Mutations of a minibinder against Hexamita inflata NEK

The target was NEK from Hexamita inflata, possibly a single domain of it.

Target sequence: MSIAIFTNFGYTTQDGELTPLMIAARNNNGQLVEQFICQAGIKDKLGKTALMYAVHAQSYSSIDILKLQENKIFDNYNQTALDHAIEYGFNEVIEHLKA

Starting binder: SLEEKTEALKEELLELLADFYKDVEEELAKTKDEDAKLNYEYIGVLIEAAAENVDKAKSIDELESVIKSLEKQVNNPLFDENIQKLKDLVKKYQ

Predicted complex (target, then binder):
């Protein structure tokens, strides 16, 4: 669906390269998330999804979009995005995930 | 024809966007500033999205809108020259 004119460059960490969807989610750009939504379900090396990156960044508009496709996906430690939000104590994020 | 002008503008814009993307890759590779790395990764995704939108556009007006949106979202003086080249190119076809 996206044109392969450019190689995606990601931020290389112990978690691996991030997809465009993950980067959009981390930056709370809802239009960009929608544009790359076909990448939903893709995981980094730790099994993290774009929704989990949105939770870490408290990116509410990204959470509201991504939860529709990724809310039940587990990382490599058998945790969902909701589990991450609870562990961090992000109460408003928890409300967005449950809405 | 207008269709020929539109396709010519699209081809030229895609070349400039590819050059812009390479400039961002170079800056990403050079910096040790963690916040800058995150910003450059984001700008790279913005450019990729803009290229997609340029390819899908059907008019010069739509192409102008894509470039104006990119300018607003990049918002980084380091890349003002890249943005200005894109704007000048659209103006050339208007």
């Amino acid at each position: 669906m996206s044109i392969a004119i450019f190689t995606n460059f990601g931020y290389t960490t112990q978690d691996g390269e991030l997809t465009p969807l993950m980067i959009a989610a981390r930056n709370n750009n809802g239009q960009l998330v929608e544009q790359f939504i076909c990448q939903a379900g893709i995981k980094d090396k730790l099994g993290k999804t774009a929704l989990m990156y949105a939770v870490h960044a408290q990116s509410y508009s990204s959470i509201d979009i991504l939860k529709l496709q990724e809310n039940k996906i587990f990382d490599n430690y058998n945790q969902t995005a909701l589990d991450h939000a609870i562990e961090y104590g992000f109460n408003e994020v928890i409300e967005h995930l449950k809405a | 024809s207008l269709e020929e002008k539109t396709e010519a503008l699209k081809e030229e814009l895609l070349e400039l966007l590819a050059d812009f993307y390479k400039d961002v890759e170079e800056e990403l590779a050079k910096t040790k500033d963690e916040d800058a790395k995150l910003n450059y990764e984001y700008i790279g995704v913005l450019i990729e999205a803009a290229a997609e939108n340029v390819d899908k556009a059907k008019s010069i007006d739509e192409l102008e809108s894509v470039i104006k949106s990119l300018e607003k979202q990049v918002n980084n003086p380091l890349f003002d020259e890249n943005i200005q080249k894109l704007k000048d190119l659209v103006k050339k076809y208007q």

Nothing was assayed; all structures and effects on binding were model predictions.

Mutant 1. Adding K to Y at position 37 and L to W at position 38 to the binder left predicted binding about the same. W38 lay against target R26 as the leucine had, while binder Y37 and E41 no longer held target Y11. The larger rings brought no evident advantage, and the starting binder remained the working design.

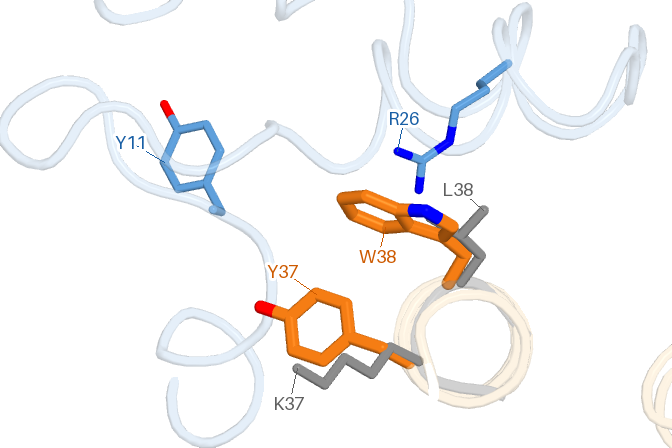
Binder K37Y and L38W near target Y11 and R26, with old side chains gray, new ones orange and target residues blue. Throughout, dashed lines are the polar contacts of just the one model drawn; the description keeps to bonds found in a majority of the models.

Mutant 2. Following K to R at position 37 and E to G at position 52, the modelled complex was about equally stable. Binder K37's contact with target Y11 and E52's hydrogen bond to target Q35 both disappeared, so neither seemed essential.

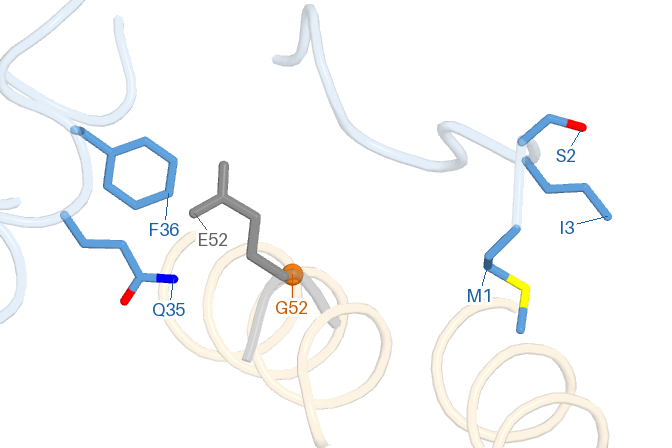
Binder E52G with target I3, Q35 and F36.

Mutant 3. Binding was evaluated for A to I at position 49 with E to Q at position 52, which hurt it badly in the prediction. The binder could no longer be placed reliably. Its A49 had sat against target F36, with a backbone hydrogen bond to target Q35. Since position 52 had tolerated glycine, crowding by isoleucine was the likelier cause.

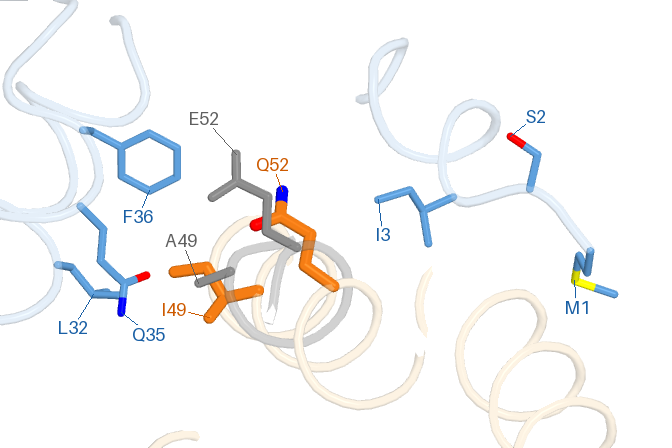
Binder A49I and E52Q with target L32, Q35 and F36.

Mutant 4. Taken together, V to N at position 45 and A to L at position 49 appeared to disfavor predicted binding strongly, leaving the pose uncertain. Binder V45 had nestled among target P20, I23, L32 and F36. An amide probably suited that nonpolar patch poorly, and leucine again added bulk at 49; either could have been responsible.

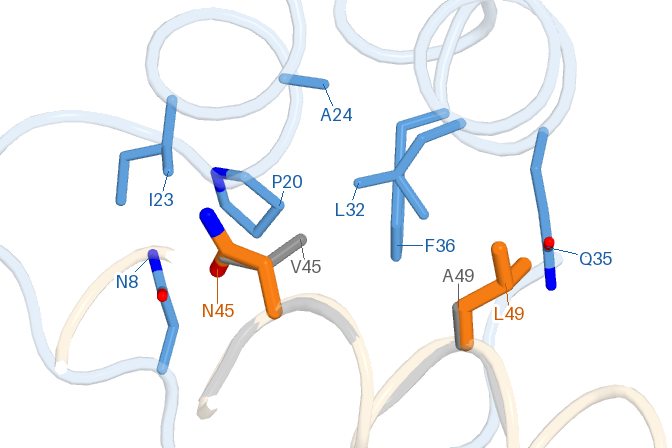
Binder V45N and A49L, overlaid on the earlier pose, with target P20, I23, L32 and F36.

Mutant 5. Adding E to D at position 34 and L to N at position 46 made predicted binding far weaker, with no dependable docking. Binder E34 had hydrogen-bonded to target Y11, and L46 had covered target L32. The shorter acid may have fallen out of reach, or the asparagine may have spoiled a hydrophobic contact.

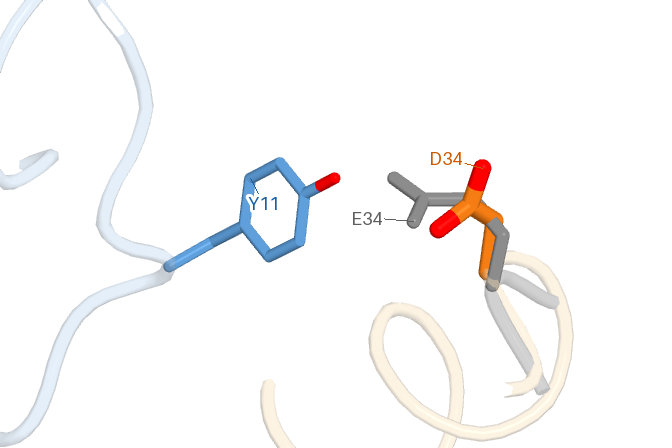
Binder E34D, overlaid on the earlier pose, with target Y11.

Mutant 6. Following L to E at position 38 and Y to K at position 40, computed stability hardly changed. Binder E38 added a salt bridge to target R26, while K40 gave up the tyrosine's faint touch on target F9. Binder V24 lost target F9 and E41 lost target Y11, possibly offsetting the new charge pair.

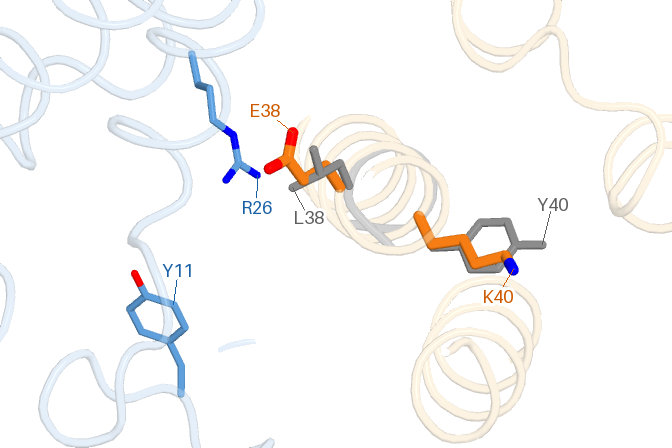
Binder L38E and Y40K with target Y11 and R26.

Mutant 7. Binding was modelled for L to F at position 17 with N to T at position 53, which hurt it severely. No trustworthy arrangement emerged. Binder L17 had only grazed target F6, and N53 had hydrogen-bonded to target Q35. Crowding by the ring or loss of that bond were both plausible.

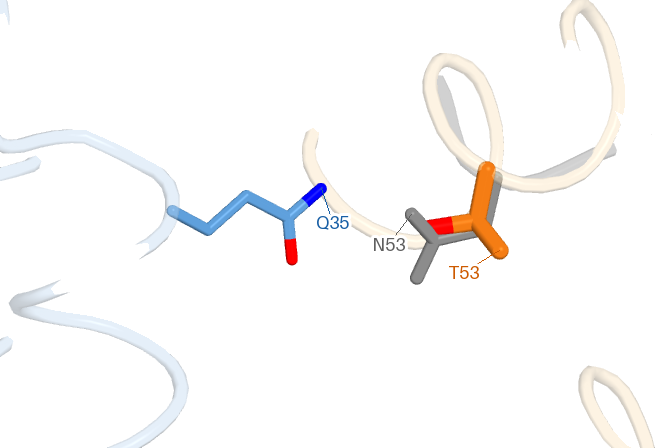
Binder N53T, overlaid on the earlier pose, with target Q35.

Mutant 8. Taken together, E to A at position 48 and D to Q at position 55 appeared neutral for predicted binding. Binder residue 48 exchanged target F36 for F9, which lost its contacts with binder V24, E25 and L28. Residue 55 left target I3 and merely brushed target M1 and S2. Neither acid seemed necessary.

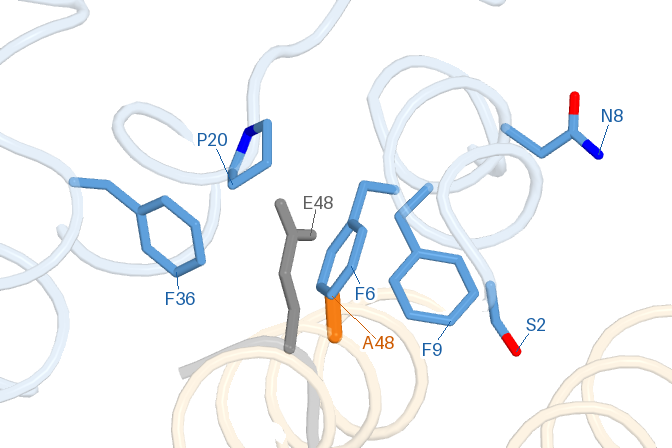
Binder E48A with target F6, F9, P20 and F36.

Mutant 9. Adding Y to W at position 21 and V to I at position 45 made little difference to expected binding. Binder W21 kept target F6 and F9 but lost the tyrosine's hydrogen bonds to the backbone of target T7 and F9. I45 stayed on target P20, I23 and L32, trading F36 for A24. The patch apparently accepted a slightly larger branched hydrocarbon.

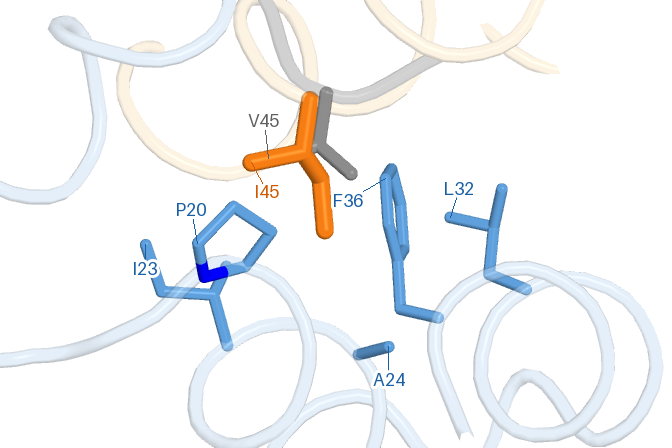
Binder V45I with target P20, I23, A24, L32 and F36.

Mutant 10. Following K to R at position 37 and V to Q at position 45, the modelled complex was much less stable and its geometry unresolved. Binder R37 had been tolerated in mutant 2, so suspicion fell on glutamine, a second polar replacement for the valine facing the target's hydrophobic patch.

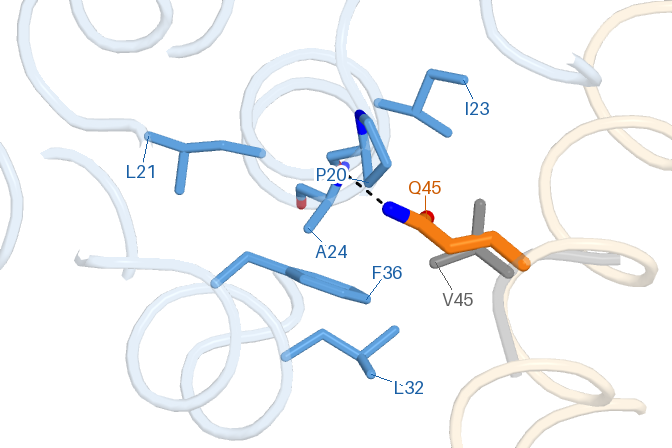
Binder V45Q with target P20, I23, L32 and F36.

Mutant 11. Binding was computed for L to F at position 46 with E to K at position 48, which hurt it greatly and left no credible pose. Binder L46 had rested on target L32 and E48 on target F36. A rigid ring may have fitted poorly, or a positive charge may have been unwelcome; the pair could not distinguish these.

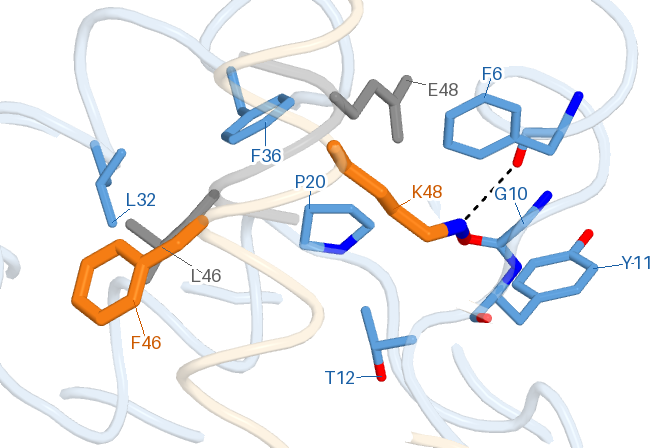
Binder L46F and E48K with target F6, L32 and F36.

Mutant 12. Taken together, Y to I at position 42 and V to M at position 45 appeared strongly unfavorable to predicted binding, and placement became unreliable. Binder Y42 had spanned target I23, N27, N29 and L32, hydrogen-bonding to N29. Isoleucine lacked that reach and hydroxyl, while methionine may have been too long for the valine's site.

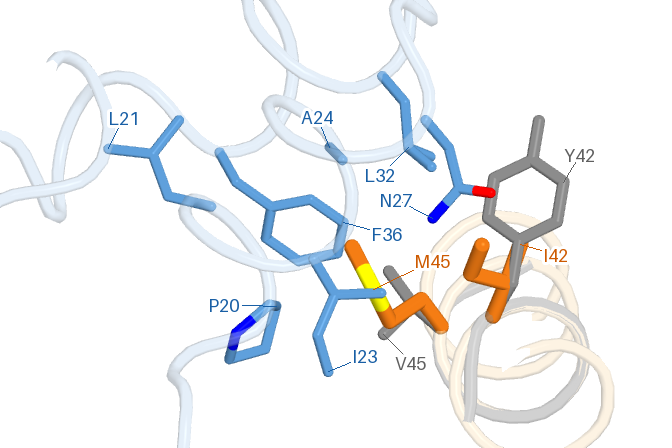
Binder Y42I and V45M, overlaid on the earlier pose, with target P20, I23, N27 and L32.

Mutant 13. Adding L to D at position 38 and E to Q at position 48 made predicted binding tighter. Binder D38 replaced packing against target R26 with a salt bridge. Q48 kept target F36 and reached target F6, as did binder I47. A neutral amide plausibly suited these aromatics better than an acid, but neither mutation was isolated, and a similar salt bridge had brought no net gain in mutant 6. This became the working design, with both mutations carried forward.

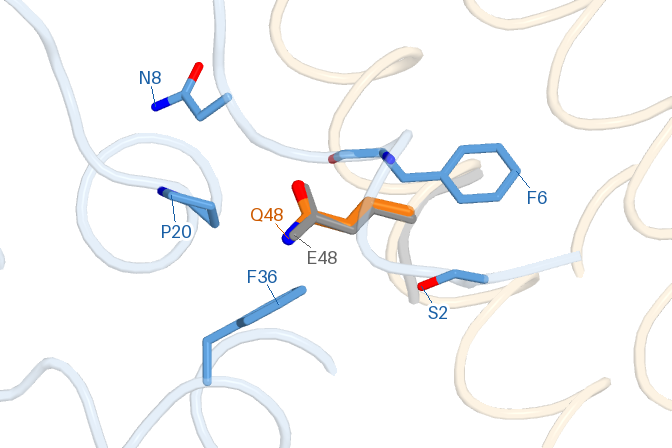
Binder E48Q with target F6, P20 and F36.

Mutant 14. Following A to V at position 18 and A to S at position 49, the modelled complex was less stable. Binder S49 kept the alanine's contacts and added a hydrogen bond to target Q35. However, V18 moved from target F6 to I5, and F6 also lost binder L17 and a backbone hydrogen bond from binder Y21. Those losses may have outweighed the new bond.

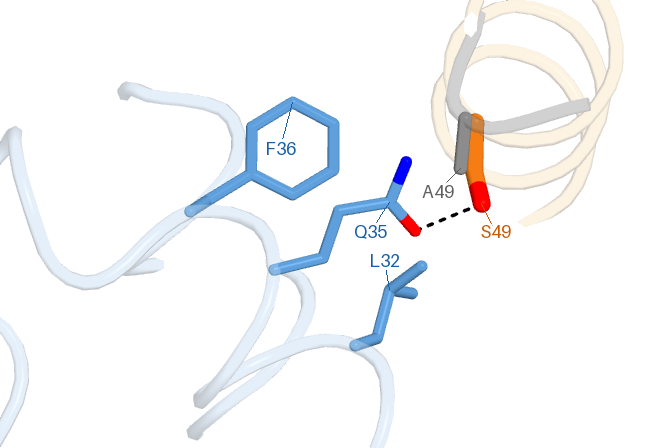
Binder A49S with target L32, Q35 and F36.

Mutant 15. Binding was predicted for Y to N at position 42 with A to Y at position 51, which hurt it sharply. Binder N42 retained only target N27, losing I23, L32 and the bond to N29. Y51 touched target I5 and F6 but seemed to displace the binder's first helix, as L14 lost target M1, and L17 and A18 lost F6.

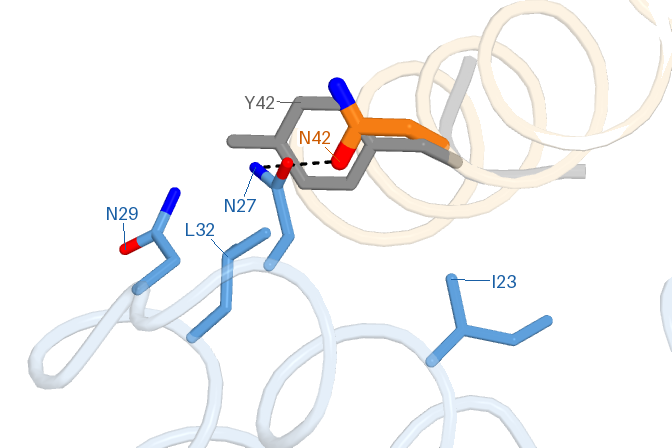
Binder Y42N with target I23, N27, N29 and L32.

Mutant 16. Taken together, E to K at position 41 and A to L at position 49 appeared very unfavorable to computed binding. Binder E41's salt bridge to target R26 vanished, and the lysine could have repelled that arginine. L49 shifted from target F36 to L32 and Q35, while the hydrogen bonds to Q35 from binder positions 49, 52 and 53 all disappeared, suggesting that bulk pushed the surfaces apart.

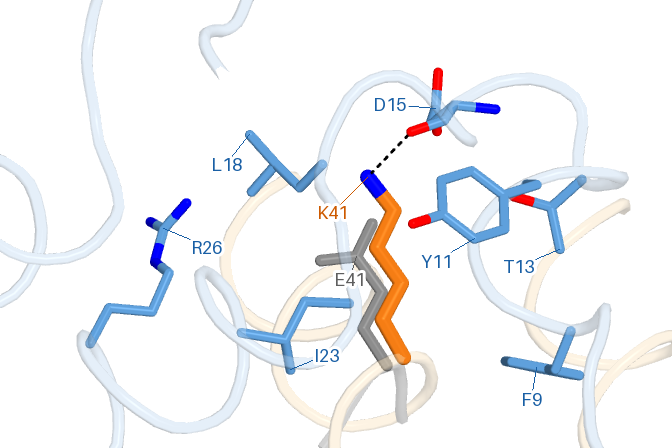
Binder E41K with target T13, D15, I23 and R26.

Mutant 17. Adding E to A at position 41 and G to M at position 44 made predicted binding tighter. Binder A41 gave up the salt bridge to target R26, so that loss alone probably did not explain mutant 16. M44 lay against target Y11, which glycine had scarcely reached. Binder E34, D35 and D38 gained contacts with target Q14, although binder A18 and Y21 lost some with target F6 and F9. Alanine may have made room for the target loop while methionine supported it. The pair was kept in the new working design.

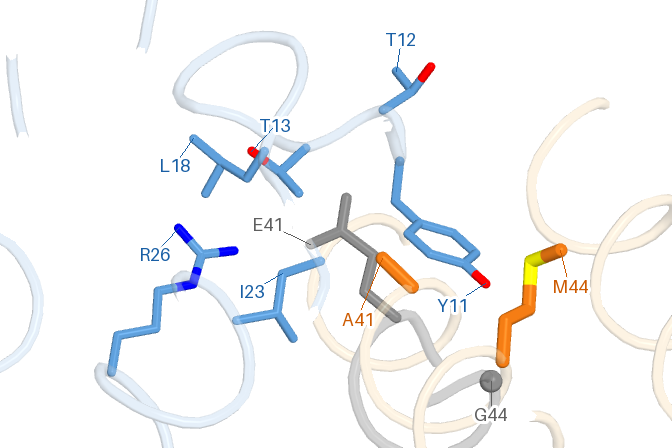
Binder E41A and G44M with target Y11, T13, I23 and R26.

Mutant 18. Following E to T at position 11 and Q to S at position 48, modelled stability was about the same. Binder T11 lost the hydrogen bond to target M1's backbone. S48 exchanged packing with target F6 and F36 and a hydrogen bond to target Y11 for a bond to F6's backbone. Binder A18 regained F6, perhaps compensating.

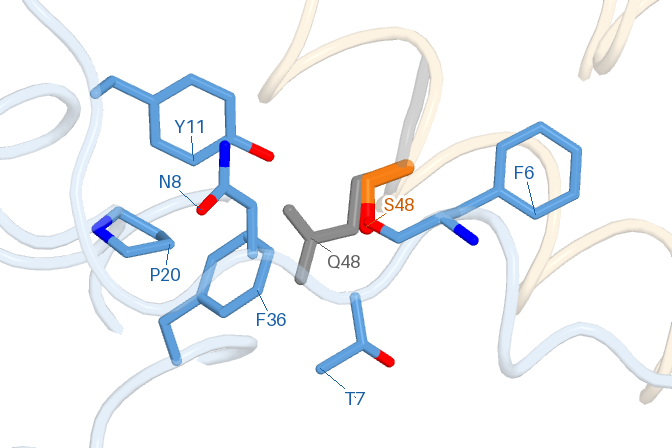
Binder Q48S with target F6, Y11 and F36.

Mutant 19. Binding was evaluated for E to A at position 25 with S to N at position 69, which neither helped nor hurt it appreciably in the prediction. Neither original binder residue had a persistent target contact. N69 just skimmed target Q31, and binder Q73 lost its hydrogen bond to target N29 at no apparent cost.

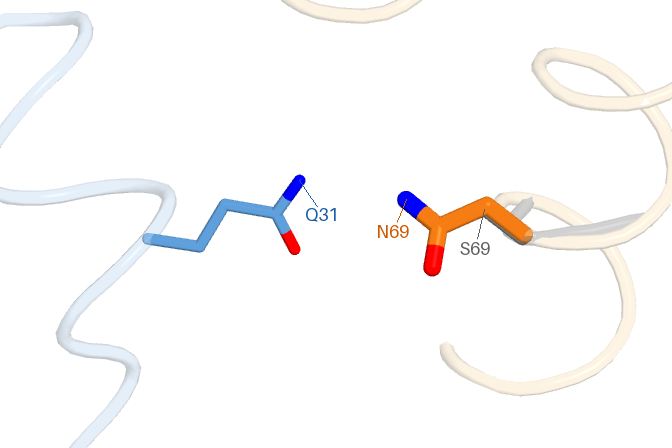
Binder S69N with target Q31.

The best design was mutant 17, predicted to bind far better than the starting binder, with a confidently modelled interface. It carried D38, A41, M44 and Q48.

Final binder: SLEEKTEALKEELLELLADFYKDVEEELAKTKDEDAKDNYAYIMVLIQAAAENVDKAKSIDELESVIKSLEKQVNNPLFDENIQKLKDLVKKYQ

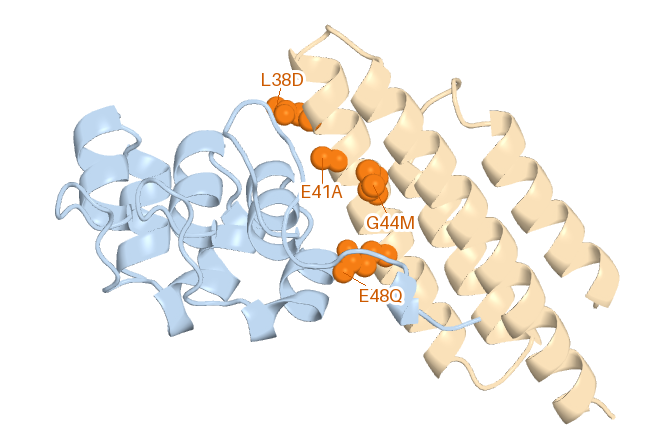
The final complex, with the target pale blue, the binder pale orange and side chains differing from the start as orange spheres.

The predictions favored an interface carried by the binder's second helix, though mutations always came in pairs, so individual preferences were inferred. The core wanted valine or isoleucine at binder position 45 against target P20, I23 and L32, leucine at 46 on target L32, and tyrosine at 42 reaching target N29. Alanine suited 49 beside target Q35 and F36, and 51 beside target F6, where the binder's first helix also docked. Around this core, the predictions favored aspartate at 38 for target R26 and Q14, together with a neutral residue at 48, and alanine at 41 together with methionine at 44 for target Y11. Binder positions 25, 37, 52, 55 and 69 tolerated change. The changes to avoid were polar or long side chains at 45, bulk at 49 or 51, replacement of Y42 or L46, and lysine at 41 or 48.